# Shaping a minibinder against a UvrD-like helicase C-terminal domain

The binder covers a largely hydrophobic surface on its target, the UvrD-like helicase C-terminal domain-containing protein from Actinomycetes. A target helix presents a tryptophan, a tyrosine and leucines, bordered by strands and a few charged side chains. Every structure and binding effect described here is computed, and none has been measured.

Target sequence: MRSSGIVPWDLAVTPTALTDATVQAVQRLQQRWSSGTVGVIAPEARIAGLRAALNSVPVLTATQFKGLEWDATVLVDPDGIAGEPRGWNGLYVALTRCTQELGQIRVV

Starting design, a 65-residue minibinder: SEYWKELFPNPATYLIHKSILRRHLKADESSYRRAARELRDVLKEEKPNFDEEDFELFLKEVEND

Co-folded model of the target and the binder:
Amino acid sequence: MRSSGIVPWDLAVTPTALTDATVQAVQRLQQRWSSGTVGVIAPEARIAGLRAALNSVPVLTATQFKGLEWDATVLVDPDGIAGEPRGWNGLYVALTRCTQELGQIRVV
Amino acid sequence: SEYWKELFPNPATYLIHKSILRRHLKADESSYRRAARELRDVLKEEKPNFDEEDFELFLKEVEND
């Protein structure tokens, strides 16, 4: 499915570093995919905080994300997403919408 | 082997689900069994050709890394 050949990347951060790490990752993806779309998937509990720091890209729950298609996606706190009601279903379906590059930022 | 292509639509989905289950496995056995059961139910719902043997191979991969 993915045509870019880019291997999904994985970054582990502390809770206090999560927002800044997401901002930096989005900036790098926007540079790489300057003619495309970049989106952020996060657990519902983190949406407001991430949107406050990221006004240049959509920040969506897995359910909201599945209706769109993205060149690049940052997956924030995938354990948190999977722990939501029907979170495994949302995560599975949402990831089908990522076409070129995917990375995850895990909270440790 | 490439059995995971029967369960997951792309490498990213495969790797992310594997990593989440591994973290549950390292945390405790009951957490892992619950997470694995929930994922199995999702795959049955989303994949019309879901095969129990493919899923068992996936779990063996999660457990044997």

The binder's second helix lies across the target's Trp88, Tyr92 and Leu95, reaching Asp79 at one end. Its third helix meets Trp88, Asn89 and Tyr92, and the loop after its first helix sits by Tyr92 and Thr96. All mutations are in the binder. Each trial is built on, and compared with, the best design so far, called the current lead.

## Trial 1: Leu7Phe

Leu7, in the first helix, hydrogen-bonds through its backbone to the target's Tyr92. With phenylalanine here the design ranks about the same, and the starting design remains the current lead. The bond survives, presumably because it does not depend on the side chain.

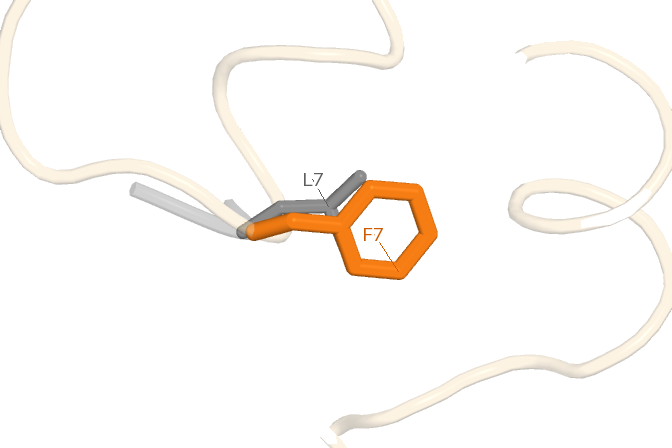
Leu7Phe, with the old side chain gray and the new one orange; target residues are blue in these close-ups, though none is near enough to appear here. In every panel, a dashed line is a polar contact in that particular model; only those that persist from model to model count as bonds in the text.

## Trial 2: Arg23Leu

Arg23, in the second helix, forms a salt bridge with the target's Asp79 and lies against its like-charged Arg106. Leucine is expected to reduce affinity and is not kept. The variant cannot be placed reliably on the target. The attraction to Asp79 may be worth more than relief from the neighboring positive charge.

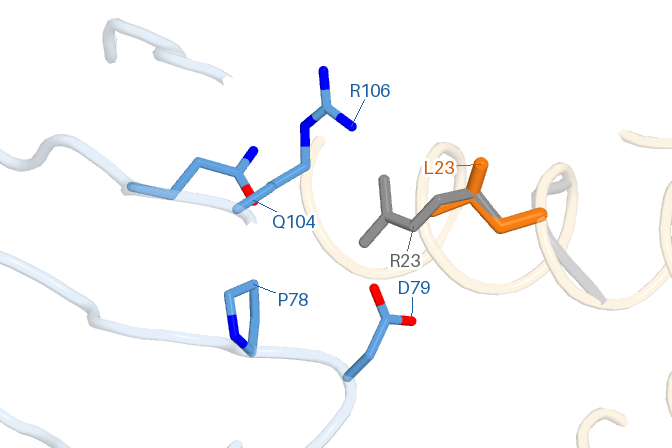
Arg23Leu, overlaid on the earlier pose, with target Pro78, Asp79, Gln104 and Arg106.

## Trial 3: Leu43Lys

Leu43, in the third helix, rests against the target's Tyr92. The lysine variant ranks worse and is set aside. Its binding position is uncertain, but a charged, flexible side chain is plausibly a poor substitute for leucine's compact hydrophobic surface.

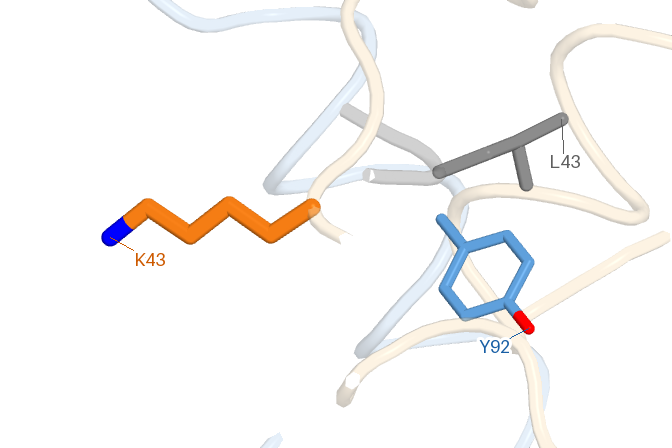
Leu43Lys, overlaid on the earlier pose, with target Tyr92.

## Trial 4: Glu45Ser

Glu45, also in the third helix, makes a salt bridge with the target's Arg86. Serine leaves predicted affinity about where it was, so the current lead stands. Ser45 has no lasting contact with the target, suggesting that the bridge adds little, as is common for ion pairs exposed to water.

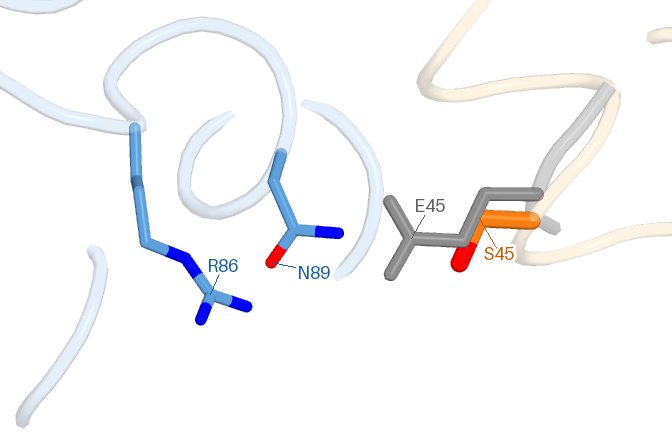
Glu45Ser with target Arg86 and Asn89.

## Trial 5: Val42Arg and Leu43Arg

Val42 nestles among the target's Trp88, Asn89 and Tyr92, while Leu43 touches Tyr92. Two arginines here are expected to reduce affinity, and neither is retained. No dependable binding arrangement emerges. Long, charged side chains probably suit this aromatic patch poorly, though their individual effects cannot be separated.

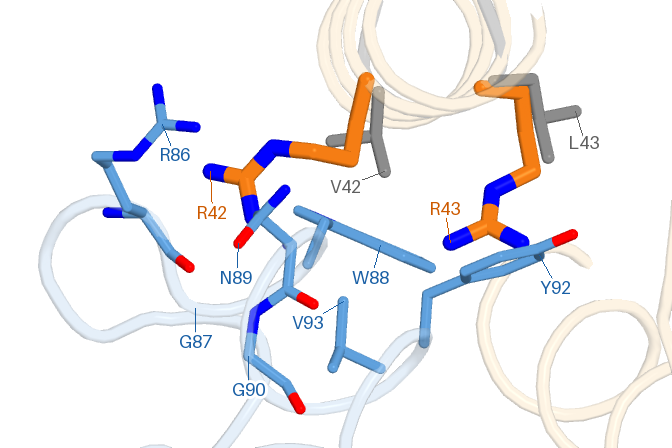
Val42Arg and Leu43Arg, overlaid on the earlier pose, with target residues including Trp88, Asn89 and Tyr92.

## Trial 6: His17Phe

His17, in the second helix, contacts the target's Trp88 and Tyr92. Phenylalanine is expected to enhance affinity, and this variant becomes the current lead. Phe17 keeps both partners and also reaches Leu91, although the binder's Phe8 and Thr13 lose touch with Tyr92, and its Glu38 with Trp88. A wholly nonpolar ring likely fits this hydrophobic hollow better than polar histidine.

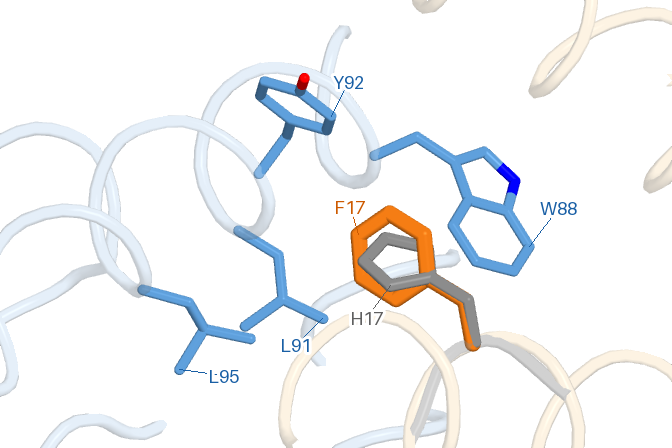
His17Phe with target Trp88, Leu91, Tyr92 and Leu95.

## Trial 7: Asn10Asp

Asn10, in the loop before the second helix, touches the target's Met1 and hydrogen-bonds to the backbone of its Leu95. Aspartate ranks far worse and is dropped. Asp10 instead forms a salt bridge with the target's Arg2, and the binder's Ile16 leaves Leu75. Aspartate lacks asparagine's hydrogen-bond donor, and its charge may be costly beside the target's backbone.

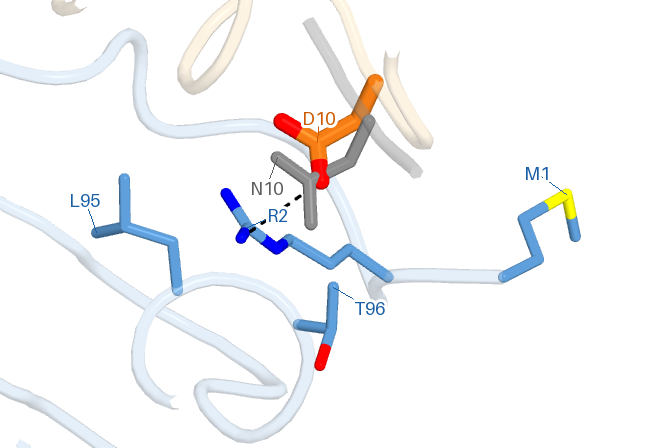
Asn10Asp with target Met1, Arg2, Leu95 and Thr96.

## Trial 8: His24Trp

His24, in the second helix, makes no consistent contact with the target. With tryptophan the design ranks far better and takes over as the current lead. Trp24 hydrogen-bonds to the target's Asp79 and lies against Ala82, Gly83 and Trp88, while several neighboring contacts rearrange. The large indole probably covers surface that histidine left unused, and its ring NH suits an acidic partner.

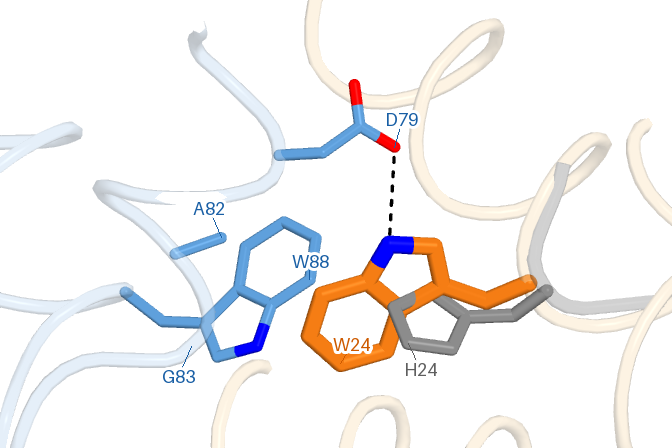
His24Trp with target Asp79, Ala82, Gly83 and Trp88.

## Trial 9: Thr13Ile

Thr13, early in the second helix, touches the target's Leu95. Isoleucine makes little difference to predicted affinity and is not adopted in this trial. Ile13 adds contact with the target's Thr96, and the binder's Leu15 meets the target's Pro8, but Asn10 loses its bond to Leu95. These shifts may offset one another, and they suggest that the lost bond alone does not explain Asn10Asp.

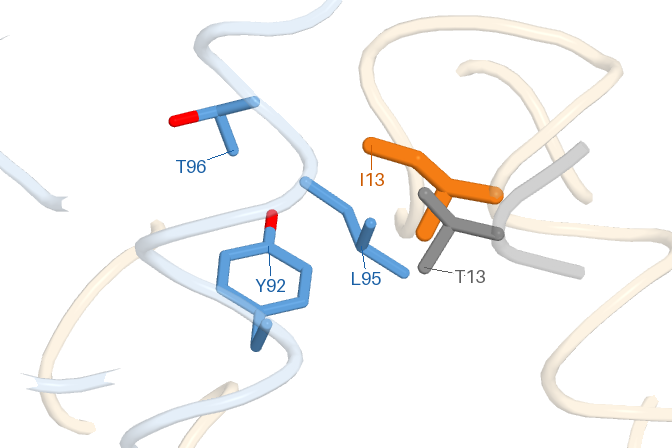
Thr13Ile with target Tyr92, Leu95 and Thr96.

## Trial 10: Val42Thr and Leu43Asp

Val42 lies against the target's Trp88, Asn89 and Tyr92, and Leu43 against Tyr92. This pair is expected to reduce affinity sharply, leaving the current lead in place. Thr42 hydrogen-bonds to Asn89, Asp43 only grazes the target's Lys66, and neither retains an aromatic partner. Contacts shift elsewhere too. One new polar bond seems a poor trade for that hydrophobic cover, whichever mutation matters more.

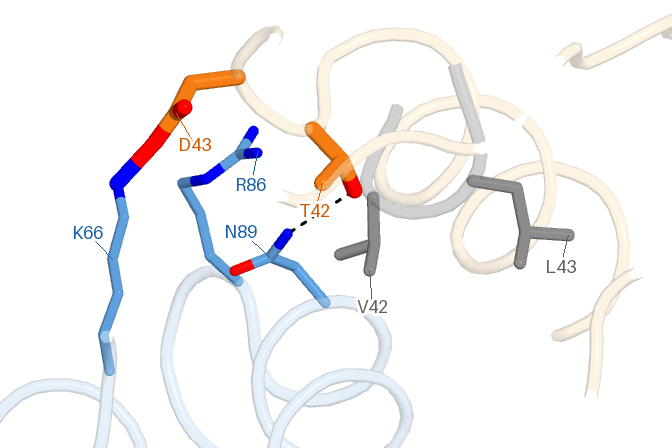
Val42Thr and Leu43Asp, with the old binder overlaid on the new pose, beside target Lys66, Arg86 and Asn89.

## Trial 11: Leu43Trp

Leu43's partner is still the target's Tyr92. Tryptophan ranks far worse and is discarded. Trp43 also touches Tyr92, but the binder's Pro9 loses that residue and Asn10 loses its bond to Leu95. The bulky ring may disturb the neighboring loop. Taken with the lysine result, this suggests that position 43 needs moderate size as well as hydrophobicity.

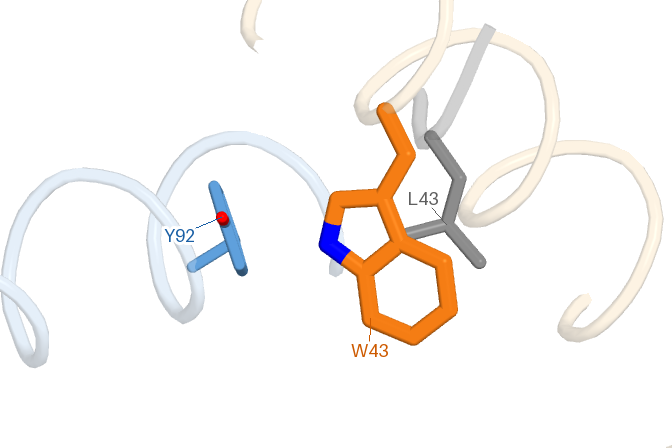
Leu43Trp with target Tyr92.

## Trial 12: Phe17Tyr

Phe17 sits among the target's Trp88, Leu91 and Tyr92. Adding a hydroxyl is expected to reduce affinity, so phenylalanine stays. Tyr17 keeps those contacts and gains hydrogen bonds to the backbone of Trp88 and Tyr92. These may not repay the cost of removing the hydroxyl from water, which would fit phenylalanine also outranking histidine.

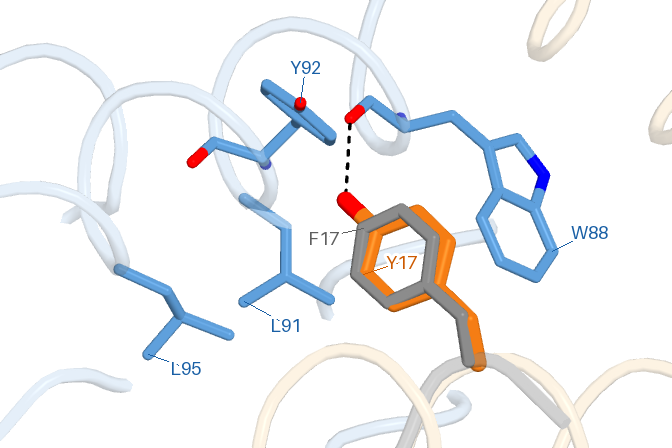
Phe17Tyr with target Trp88, Leu91, Tyr92 and Leu95.

## Trial 13: Phe8Ile and Ile20Met

Phe8, in the loop, touches the target's Tyr92, and Ile20, in the second helix, meets Pro78, Asp79 and Trp88. The double mutant ranks worse and goes no further. Ile8 has no persistent target contact, Met20 exchanges Asp79 for Leu91, and the binder's Pro9 and Asn10 lose contacts. A loosened loop could be responsible, but neither mutation is tested alone.

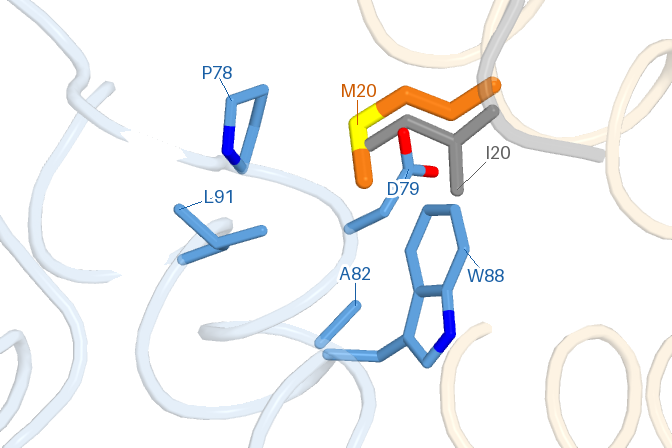
Ile20Met with target Pro78, Asp79, Ala82, Trp88 and Leu91.

## Trial 14: Leu21Asp and Lys47Leu

Leu21, in the second helix, leans on the target's Trp88, while Lys47, in the loop after the third helix, just brushes Tyr92. Predicted affinity falls steeply, and the current lead is unchanged. The variant has no trustworthy placement on the target. A negative charge against Trp88 is a plausible cause, although Lys47Leu may contribute.

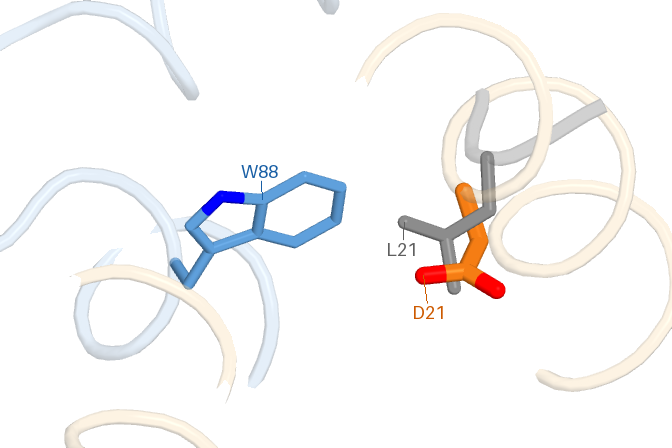
Leu21Asp with target Trp88.

## Trial 15: Thr13Ile and Ala35Gly

Thr13 contacts the target's Leu95, and Ala35, in the third helix, contacts Trp88. Together the mutations are expected to enhance affinity, and both enter the current lead.

Ile13 stays on Leu95, while Gly35 only skims Trp88. The binder's Ile20 regains Ala82 and its Leu39 regains Trp88, as Leu7, Phe8 and Pro9 give up contacts. Removing a methyl group may let the helices settle differently around Trp88. Since Thr13Ile alone changed little, glycine appears to matter, but it may need isoleucine alongside it.

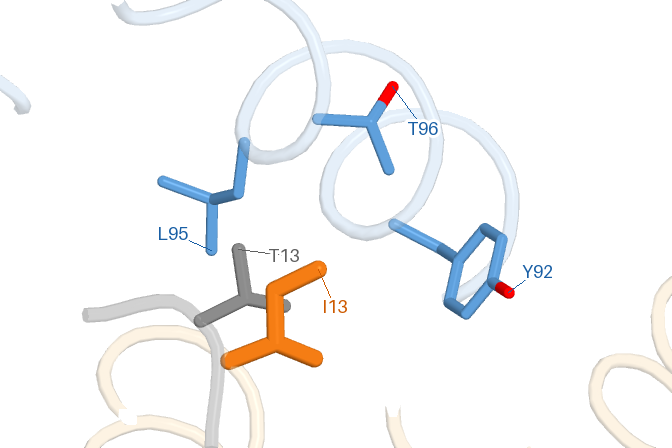
Thr13Ile with target Tyr92, Leu95 and Thr96.

## Trial 16: Arg23Phe and Val42Met

Arg23 pairs with the target's Asp79 near Arg106, and Val42 touches Trp88, Asn89 and Tyr92. This combination ranks worse and is not carried forward. Met42 keeps valine's partners, but Phe23 meets Asp79 without a salt bridge, and the binder's Trp24 loses its hydrogen bond there. New bonds from the binder's Gly35 and Glu46 evidently do not compensate. Weaker pairing with Asp79 would echo Arg23Leu, though methionine's share is unknown.

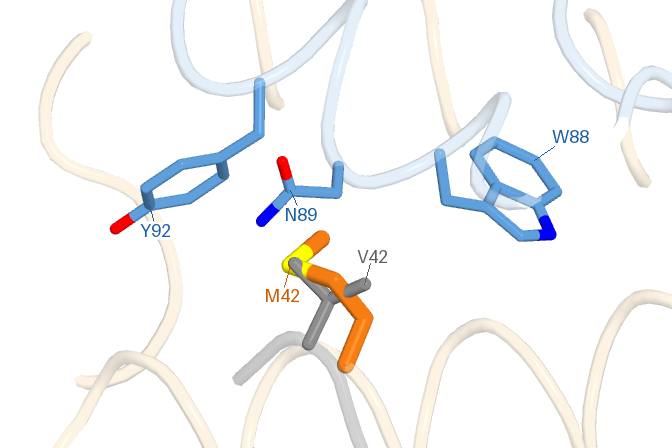
Val42Met with target Trp88, Asn89 and Tyr92.

## Trial 17: Ser31Ala and Asn49Asp

Neither Ser31, in the third helix, nor Asn49, in the following loop, holds a regular contact with the target. The ranking is essentially unchanged, as is the current lead. Both new residues also stay clear of the target, which probably explains the indifference, even though the binder's Phe17 picks up Leu95.

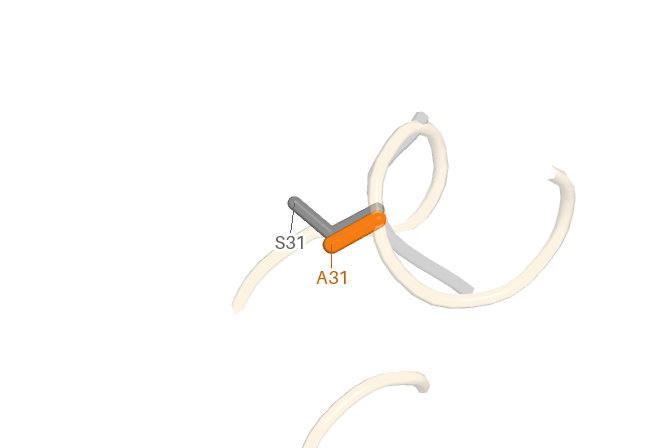
Ser31Ala, with no target residue near enough to be drawn.

## Trial 18: Ile16Phe and Arg23Pro

Ile16, in the second helix, lightly touches the target's Leu75, Leu95, Leu102 and Gln104, while Arg23 bridges to Asp79. A large drop in affinity is predicted, and both mutations are left behind. Phe16 makes fuller contact, reaching Pro78 and Leu91 as well, but Pro23 has no stable target partner. Proline removes the salt bridge and tends to disrupt helices, so it could be masking any benefit from phenylalanine.

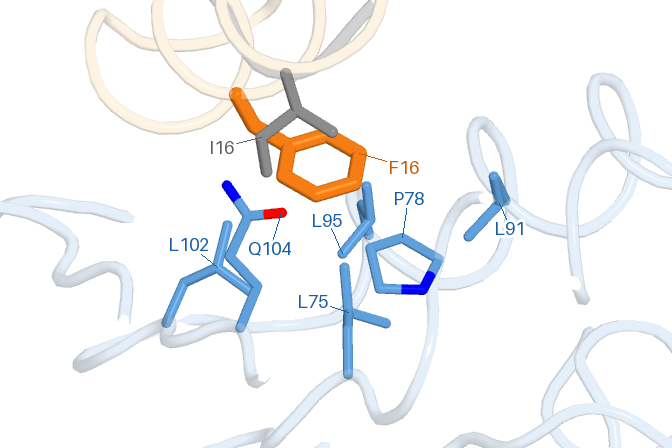
Ile16Phe with target Leu75, Pro78, Leu91, Leu95, Leu102 and Gln104.

## Trial 19: Ile16Thr and Phe17Tyr

Ile16 sits loosely by the target's Leu75, Leu95, Leu102 and Gln104, and Phe17 lies among Trp88, Leu91 and Tyr92. The variant ranks worse, so the current lead holds. Thr16 touches Leu95 and hydrogen-bonds to Gln104, Tyr17 repeats its backbone bonds, and the binder's Leu43 loses Tyr92. Tyrosine was unfavorable alone and could account for the decline, leaving threonine's effect unresolved.

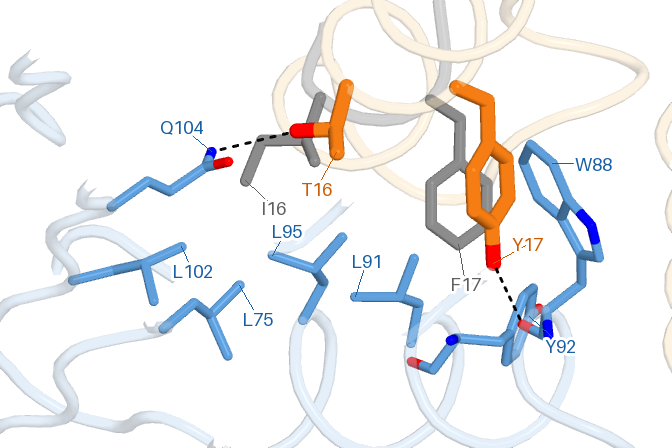
Ile16Thr and Phe17Tyr with target residues including Trp88, Leu91, Tyr92, Leu95 and Gln104.

## The final design

The best design overall comes from trial 15 and carries Thr13Ile, His17Phe, His24Trp and Ala35Gly. It ranks far better than the start, and its interface is predicted with confidence.

Final sequence: SEYWKELFPNPAIYLIFKSILRRWLKADESSYRRGARELRDVLKEEKPNFDEEDFELFLKEVEND

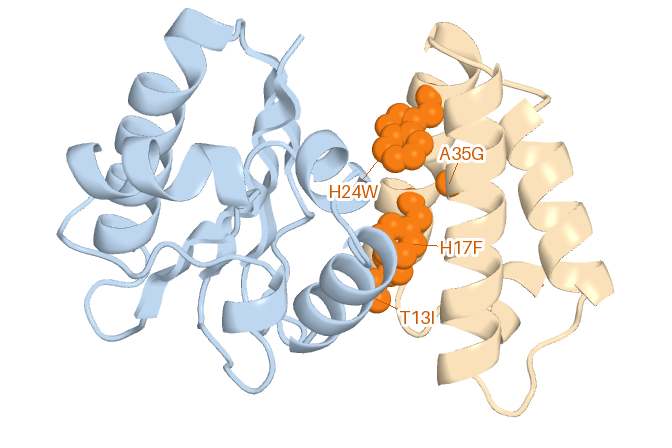
The final complex, with the target pale blue, the binder pale orange and side chains that differ from the start as orange spheres.

## What this target wants from a binder

The predictions favor close hydrophobic cover of the target's Trp88 and Tyr92. On the binder's second helix, that means a nonpolar aromatic ring at position 17 and tryptophan at 24, supported by Ile20 and Leu21. On the third helix, they favor keeping the modest aliphatic side chains of Leu39, Val42 and Leu43. Isoleucine at 13, against the target's Leu95, is favored in combination with glycine at 35.

The most useful polar partner appears to be the target's Asp79, met by the binder's Arg23 and Trp24. By contrast, the binder's Glu45 seems dispensable, and the changes tried at 7, 31 and 49 make little predicted difference.

The predictions argue against charge or great bulk at binder position 43, aspartate at 10, a polar ring at 17 and giving up arginine at 23. With less certainty, since these mutations came in pairs, they also disfavor charge at 21 or 42. New hydrogen bonds and salt bridges are not enough by themselves: the modelled interface does best when they accompany a snug hydrophobic fit.